# Designing a nanobody against a Burkholderiales phage tail assembly protein

The target is a phage tail assembly protein from Burkholderiales, or possibly one domain of it.

Target sequence: MSDRKTIELKFPVEIDGTSVSVLTLRRPKVRDNLAAEKMSSNNAEREIALLAMLADVSPNDLHELDMGDYAALQKALTSFF

Starting nanobody, numbered sequentially along the chain: QVKLEESGGGLVQAGGSLRLSCAASGSFTTPINMGWFRQAPGKEREFVADIKSADDSTYYADSVKGRFTIYRDNYKNTVYLQMNSLKPEDTAVYYCNAEYVVGFEDYWGQGTQVTVSS

Here is the predicted structure of the unmutated complex.
Amino acid sequence: MSDRKTIELKFPVEIDGTSVSVLTLRRPKVRDNLAAEKMSSNNAEREIALLAMLADVSPNDLHELDMGDYAALQKALTSFF
Amino acid sequence: QVKLEESGGGLVQAGGSLRLSCAASGSFTTPINMGWFRQAPGKEREFVADIKSADDSTYYADSVKGRFTIYRDNYKNTVYLQMNSLKPEDTAVYYCNAEYVVGFEDYWGQGTQVTVSS
Repeated sequence: MSDRKTIELKFPVEIDGTSVSVLTLRRPKVRDNLAAEKMSSNNAEREIALLAMLADVSPNDLHELDMGDYAALQKALTSFF
Repeated sequence: QVKLEESGGGLVQAGGSLRLSCAASGSFTTPINMGWFRQAPGKEREFVADIKSADDSTYYADSVKGRFTIYRDNYKNTVYLQMNSLKPEDTAVYYCNAEYVVGFEDYWGQGTQVTVSS
């Protein structure tokens, strides 16, 4: 689907016992943004929550990302807007 | 938490130039856009210019188009407003703004005074 963005991870992460080297973000909906907004007063935690919902993973899964791979997720996120 | 700090304001004669800077700190998150608003005494805060994070596209208020240029540095944590051909009507407190993805939440700096004398 043209409404998804795929990010290849330079440093794969383990999710549910599986080594994951690719994350796919769906386009954010209003519901996703509202849910993320309510997760924390902290800007970084809210951003991580939104990305996790879009990638269908947990926020804890994203905590294990290399910061360079996280930056690639940020770029993909901003490109939806 | 994100903090925005403006600098570069001051007193300048009409026809002169100033460059404002806005540095974002306090978080590794990235905004959708950063920009400038201004507020003159007794008036409402008005939009001046912004720049989008995704593609560096820029937008300007009609009153400043052709005279002001917004740009960011290569490392993306600082945004600049080059103000040329300044007029007394440009006198205002200039505020940096950054809008973030979640909630489209806006962050604002404390403002920097620009005074243009005739």

Every structure and every verdict on binding here comes from computation, not from experiment.

## 1. F28L

The binder's F28, in CDR1, rests against target A44, M67 and Y70, and its backbone hydrogen-bonds to target Q74. With F28L, the binder is predicted to fall far short of the starting design, which remains the parent for the next variant.

No reliable pose emerges. Leucine is smaller than phenylalanine and may cover this hydrophobic patch too poorly in the starting background.

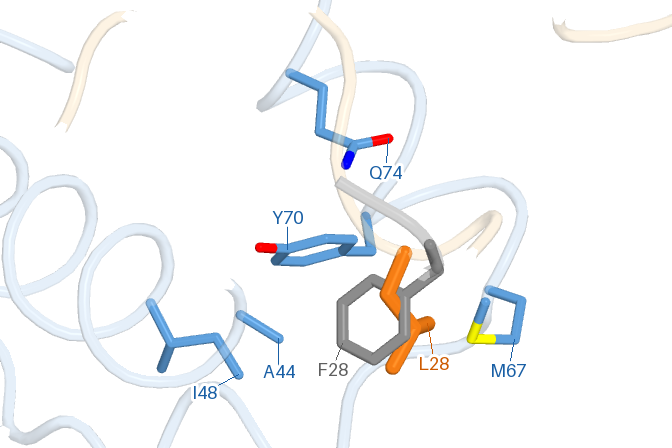
F28L beside target A44, M67, Y70 and Q74, with the old side chain gray, the new one orange and the target's residues blue. Each close-up shows one of several predicted models, with close polar atoms joined by dashes; the text goes by what most predictions agree on, which may be fewer bonds.

## 2. I32L

Further along CDR1, I32 contacts the target's last residue, F81. Introducing I32L increases predicted affinity, and this variant becomes the parent.

L32 keeps the contact with target F81 and also reaches the helical T78. Leucine branches farther from the backbone than isoleucine, which probably lets it span both.

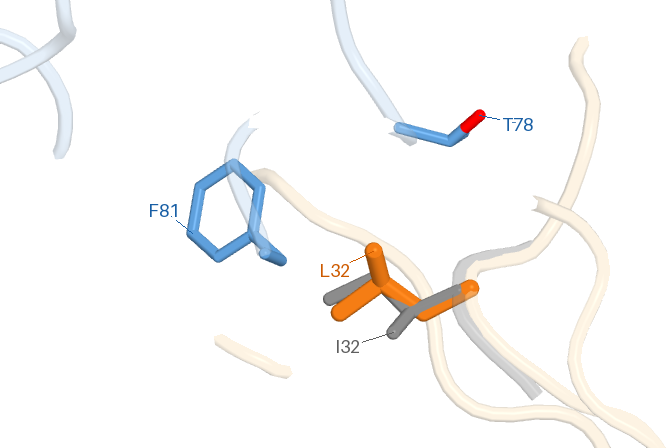
I32L with target T78 and F81.

## 3. T29L, A54T and Y100F

T29 in CDR1 hydrogen-bonds to target N43 and sits against N43, A44 and E47. A54 in CDR2 grazes target T78 and S79, and Y100 in CDR3 grazes target N43. This variant's computed affinity sinks far below the parent's, so it is dropped.

The complex cannot be placed with confidence. Leucine may crowd the polar surface at position 29, but any of the mutations could be responsible.

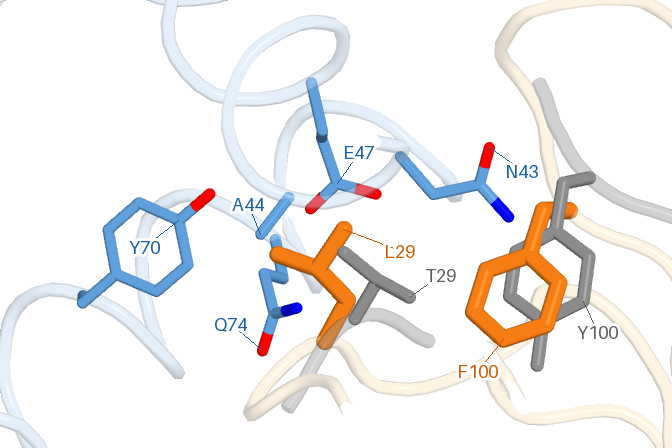
T29L and Y100F near target N43, A44 and E47.

## 4. F28L, T29A and S53T

F28 lies on target A44, M67 and Y70, T29 hydrogen-bonds to target N43, and S53 in CDR2 has no consistent contact. The outcome is a predicted gain in binding, and all three mutations join I32L in the new parent.

L28 gives up target M67 but keeps A44, Y70 and the backbone bond to Q74. A29 loses the hydrogen bond and the contact with A44, yet stays against N43 and E47, while T53 just brushes target T78. The contacts don't explain the gain, and no single mutation can take the credit. F28L fared badly alone, so its effect seems to depend on its neighbors; perhaps a smaller residue 29 lets the loop settle differently.

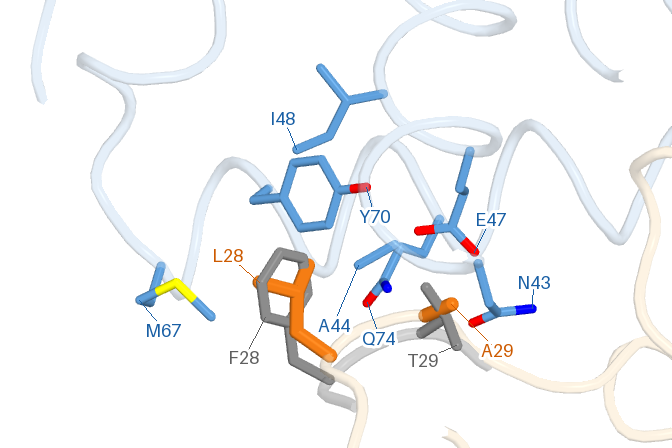
F28L and T29A with target N43, A44, E47, M67, Y70 and Q74.

## 5. P31A

P31 in CDR1 makes only glancing contact with target T78. With P31A, the binder is predicted to do far worse than the parent, which keeps its proline.

A31 brushes T78 in the same way, but the binder's neighboring L32 loses its contact with that residue. Proline restricts the backbone, so it probably serves to hold the loop in a shape that positions L32.

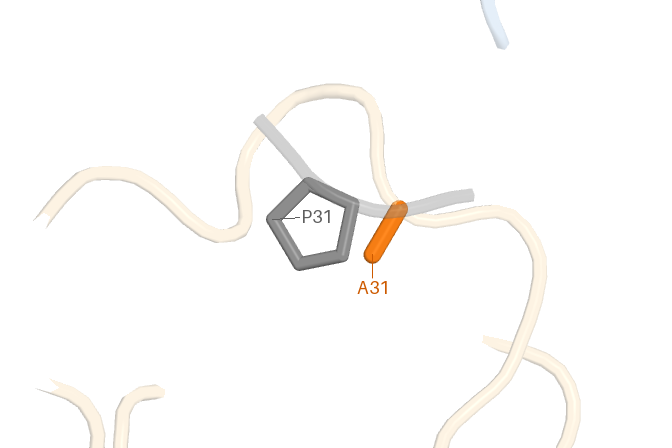
P31A, with no target residue close enough to be drawn.

## 6. L28M, P31I and E99L

L28 contacts target A44 and Y70, P31 skims target T78, and E99 in CDR3 has no steady partner on the target. Introducing these mutations sharply decreases predicted affinity, and none is kept.

M28 regains target M67, I31 still skims T78, and L99 stays out of contact. The binder's T30 gains a hydrogen bond to target E47, and V102 now touches E47 too. However, S27 loses its bond to target N43, A29 leaves E47, and T30 leaves Q74. CDR1 appears to have shifted, which fits a structural role for the proline without isolating it.

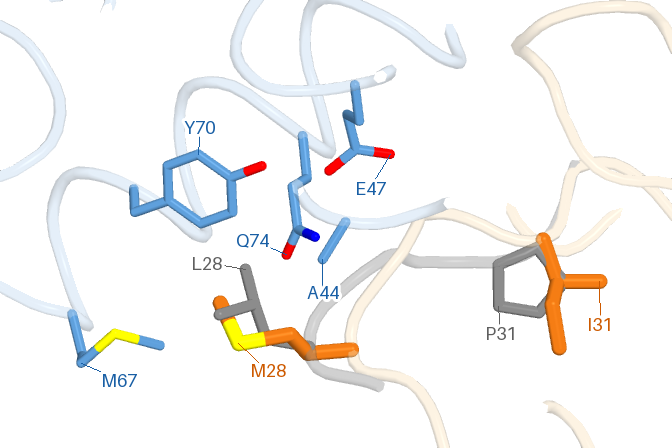
L28M and P31I near target A44, E47, M67, Y70 and Q74.

## 7. Y100L, F104M and Y107L

These are all CDR3 aromatics: F104 leans on target F81, Y100 grazes target N43, and Y107 grazes N43 and R46. The variant's modelled affinity drops far below that of the parent, which stands.

No dependable binding mode is found. Removing the rings could weaken both the contact with F81 and the loop's own packing.

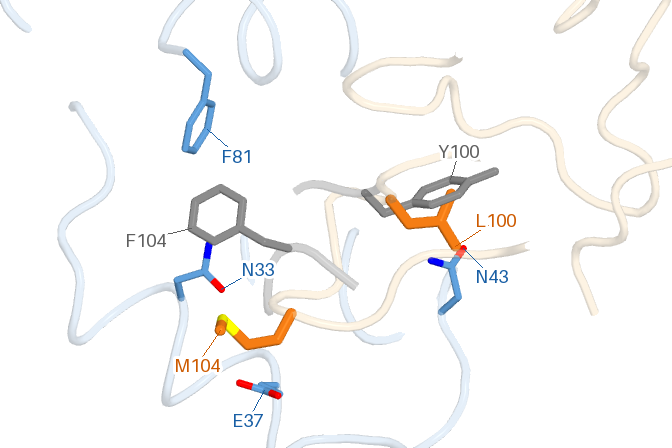
F104M and Y100L, laid onto the earlier design's pose, with target N33, E37, N43 and F81.

## 8. F104H

This time the binder's F104, the partner of target F81, changes alone. The result is a large predicted loss of binding, and the phenylalanine stays.

H104 no longer contacts F81 and only brushes target N33. Histidine is aromatic but smaller and more polar, which suggests that the site needs a sizeable hydrophobic face and not just any ring.

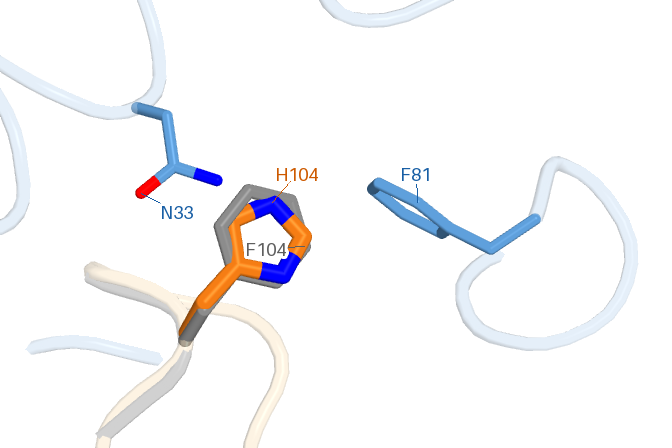
F104H with target N33 and F81.

## 9. P31Q, G103P and Y107S

The backbone of G103 in CDR3 hydrogen-bonds to target N33. P31 lightly touches target T78, and Y107 is at the edge of N43 and R46. This binder is predicted to underperform the parent by a wide margin and is set aside.

Its pose is unresolved. Proline lacks an amide hydrogen and cannot adopt many glycine conformations, so it may disrupt the bond to N33. Losing P31, already costly alone, is another likely cause.

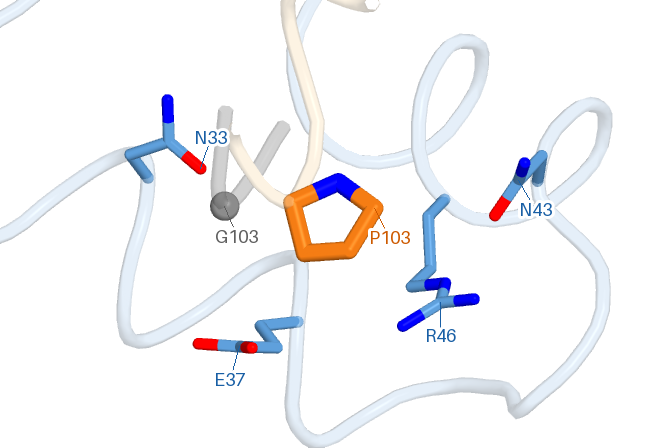
G103P with target N33, E37, N43 and R46.

## 10. S27W, L32F and F104K

S27 in CDR1 hydrogen-bonds to target N43, L32 spans target T78 and F81, and F104 also meets F81. Together the mutations greatly reduce predicted affinity, leaving the parent in place.

There is no trustworthy complex to inspect. Tryptophan puts bulk where a small hydroxyl fitted, and lysine brings charge to a hydrophobic contact, though the effects cannot be separated.

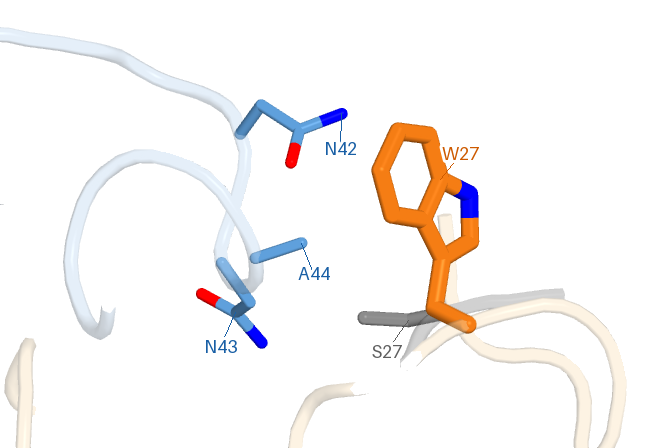
S27W with target N42, N43 and A44.

## 11. L28G, T53R and F104N

L28 covers target A44 and Y70, T53 just reaches target T78, and F104 sits against target F81. The variant's computed affinity ends up far beneath the parent's, and it goes no further.

The binder finds no convincing position. Glycine and asparagine remove hydrophobic surface from separate patches, which may be enough whatever the arginine does.

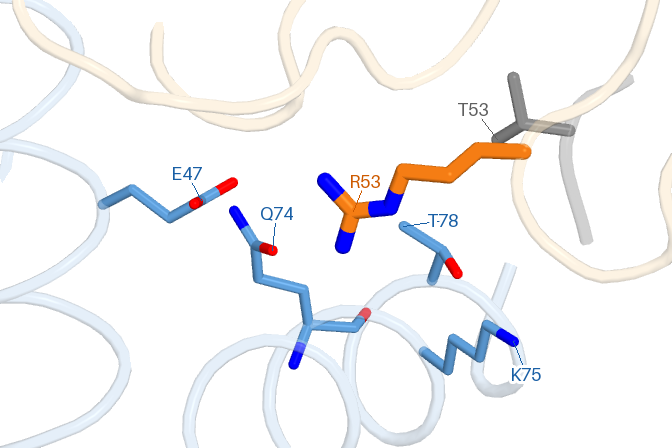
T53R near target E47, Q74, K75 and T78.

## 12. E105W

E105 in CDR3 forms a salt bridge with target R46. The predicted outcome of E105W is a severe loss of binding, so the glutamate is retained.

The model no longer settles on a pose. Tryptophan can stack against arginine, but it cannot replace the charge pairing, and its bulk may not fit here.

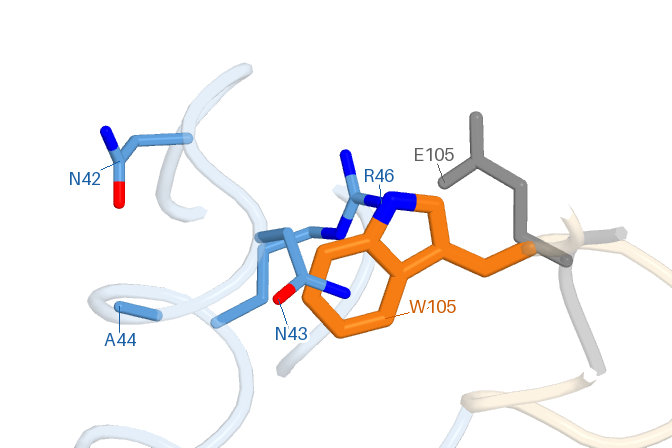
E105W, laid onto the earlier design's pose, with target N42, N43, A44 and R46.

## 13. L28E, L32M and Y107Q

L28 lies against target A44 and Y70, L32 against T78 and F81, and Y107 only skirts target N43 and R46. This combination is predicted to perform much worse than the parent and is discarded.

Its placement is uncertain. One plausible cause is the carboxylate at binder position 28, on a hydrophobic patch and close to target E47.

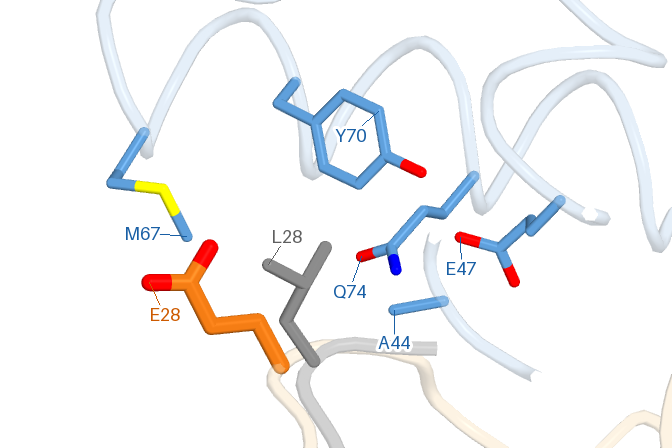
L28E, laid onto the earlier design's pose, with target A44, E47, M67, Y70 and Q74.

## 14. V102L, F104N and Y107W

V102 in CDR3 nestles among the target's helical residues A36, E37, R46 and L50. F104 contacts target F81, and Y107 grazes N43 and R46. Introducing these mutations lowers predicted affinity steeply, and the parent is unchanged.

No credible pose results. A polar residue 104 is suspect, given F104H, but the larger side chains at 102 and 107 could also interfere.

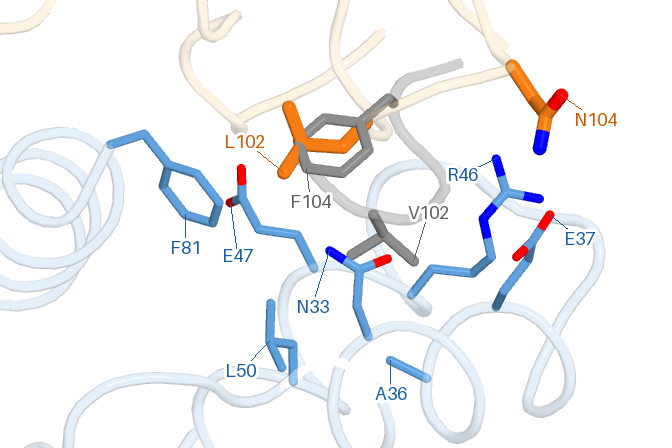
V102L and F104N, laid onto the earlier design's pose, with target N33, A36, E37, R46, L50 and F81.

## 15. V102L

Here the binder's V102 changes alone, in its niche between target A36, E37, R46 and L50. The variant's expected affinity falls far below the parent's, so valine stays.

Again the complex is poorly defined, so this mutation alone could account for the previous result. Leucine adds just one carbon and moves the branch point, suggesting a pocket closely matched to valine.

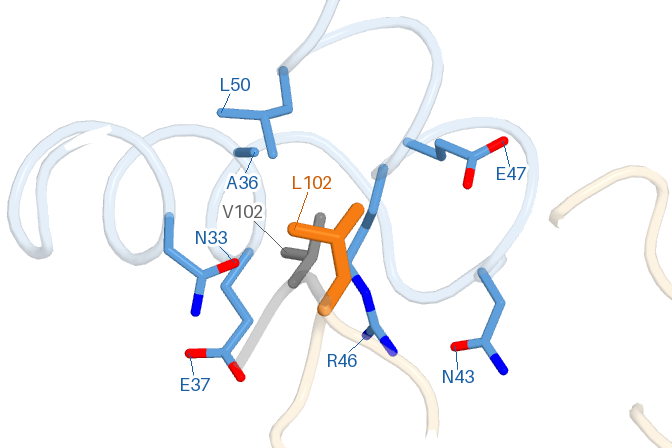
V102L surrounded by target N33, A36, E37, R46, E47 and L50.

## 16. L32V

The binder's L32 bridges target T78 and F81. The outcome of L32V is a large predicted loss of binding, and leucine is kept.

V32 touches T78 but misses F81. Isoleucine reached only F81, so of these side chains, leucine alone seems to have the length and shape to engage both.

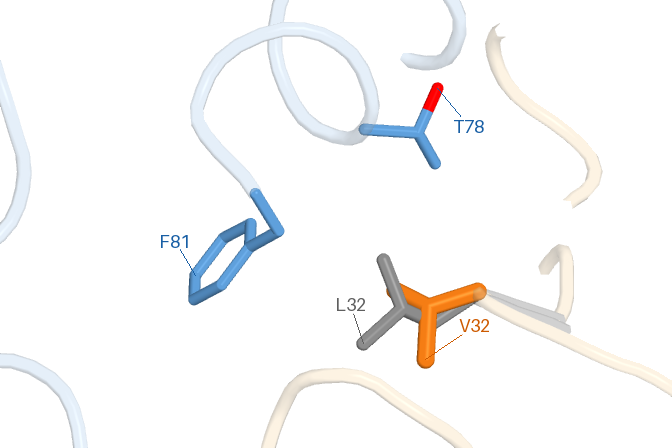
L32V with target T78 and F81.

## 17. P31M, V102P and G103T

P31 skims target T78, V102 fills the pocket lined by target A36, E37, R46 and L50, and G103 bonds through its backbone to target N33. This binder is predicted to trail the parent badly and is not carried forward.

It has no well-supported pose. The mutations loosen CDR1 while constraining CDR3, and either loop could lose its shape.

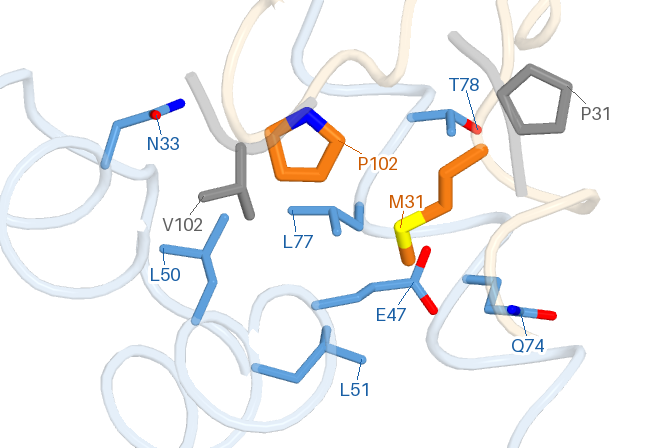
V102P and P31M, laid onto the earlier design's pose, with target N33, E47, L50, Q74, L77 and T78.

## 18. S27N, T53I and G103R

S27 hydrogen-bonds to target N43, T53 brushes target T78, and the G103 backbone bonds to target N33. These mutations cut predicted affinity heavily, so the parent remains.

The prediction gives no firm arrangement. Arginine at 103 may crowd the loop or be repelled by nearby target R46, but it is not tested alone.

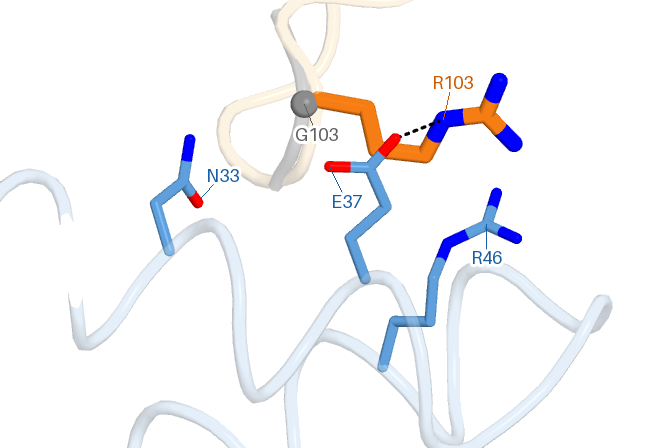
G103R with target N33, E37 and R46.

## 19. S27G

The binder's S27 is a hydrogen-bonding partner of target N43. With S27G, computed affinity slips below the parent's, a clear but not drastic decline, and serine stays.

G27 has no persistent contact with the target. Losing the hydroxyl probably costs the hydrogen bond, and glycine may also loosen the loop.

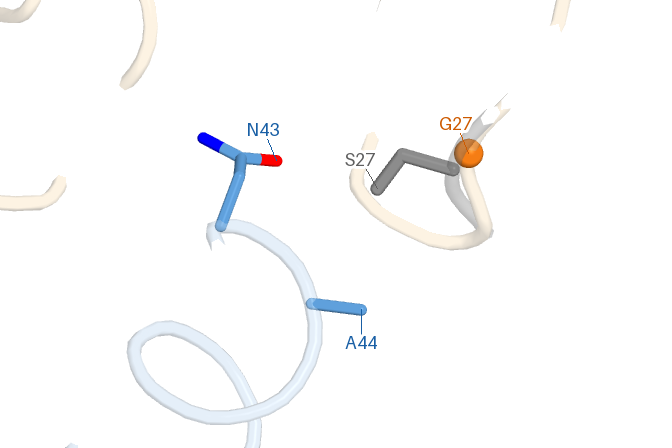
S27G with target N43 and A44.

## What this target wants from a binder

The best design is variant 4, carrying F28L, T29A, I32L and S53T. It is predicted to bind far better than the starting nanobody, although its modelled interface is only moderately certain.

Final sequence: QVKLEESGGGLVQAGGSLRLSCAASGSLATPLNMGWFRQAPGKEREFVADIKTADDSTYYADSVKGRFTIYRDNYKNTVYLQMNSLKPEDTAVYYCNAEYVVGFEDYWGQGTQVTVSS

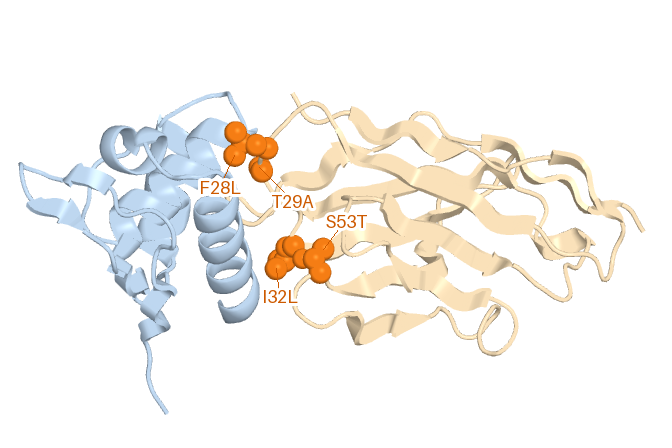
The final complex, with the target pale blue, the binder pale orange and the side chains that differ from the start as orange spheres.

In CDR1, the predictions favor a serine at 27 to bond with target N43, a hydrophobic residue at 28 over target A44 and Y70, proline at 31, and leucine at 32 to span target T78 and F81. L28 is favored only in the company of A29, L32 and T53.

In CDR3, they favor valine in the pocket at 102, phenylalanine at 104 against target F81, and glutamate at 105 opposite target R46. G103, which bonds to target N33, is probably best left alone, though it was only changed in combinations.

Several other contacts complete the modelled interface but were never tested by mutating them alone. The binder's T30 meets target E47 and Q74, and V101 bonds to N33 while resting on L77 and F81. Binder Q1, V2 and A54 touch target S41, N43 and T78, respectively.

The predictions argue against enlarging residue 102, shortening residue 32, putting a polar residue at 104, breaking the salt bridge or replacing P31. Even a residue that scarcely meets the target may be holding its neighbors in place.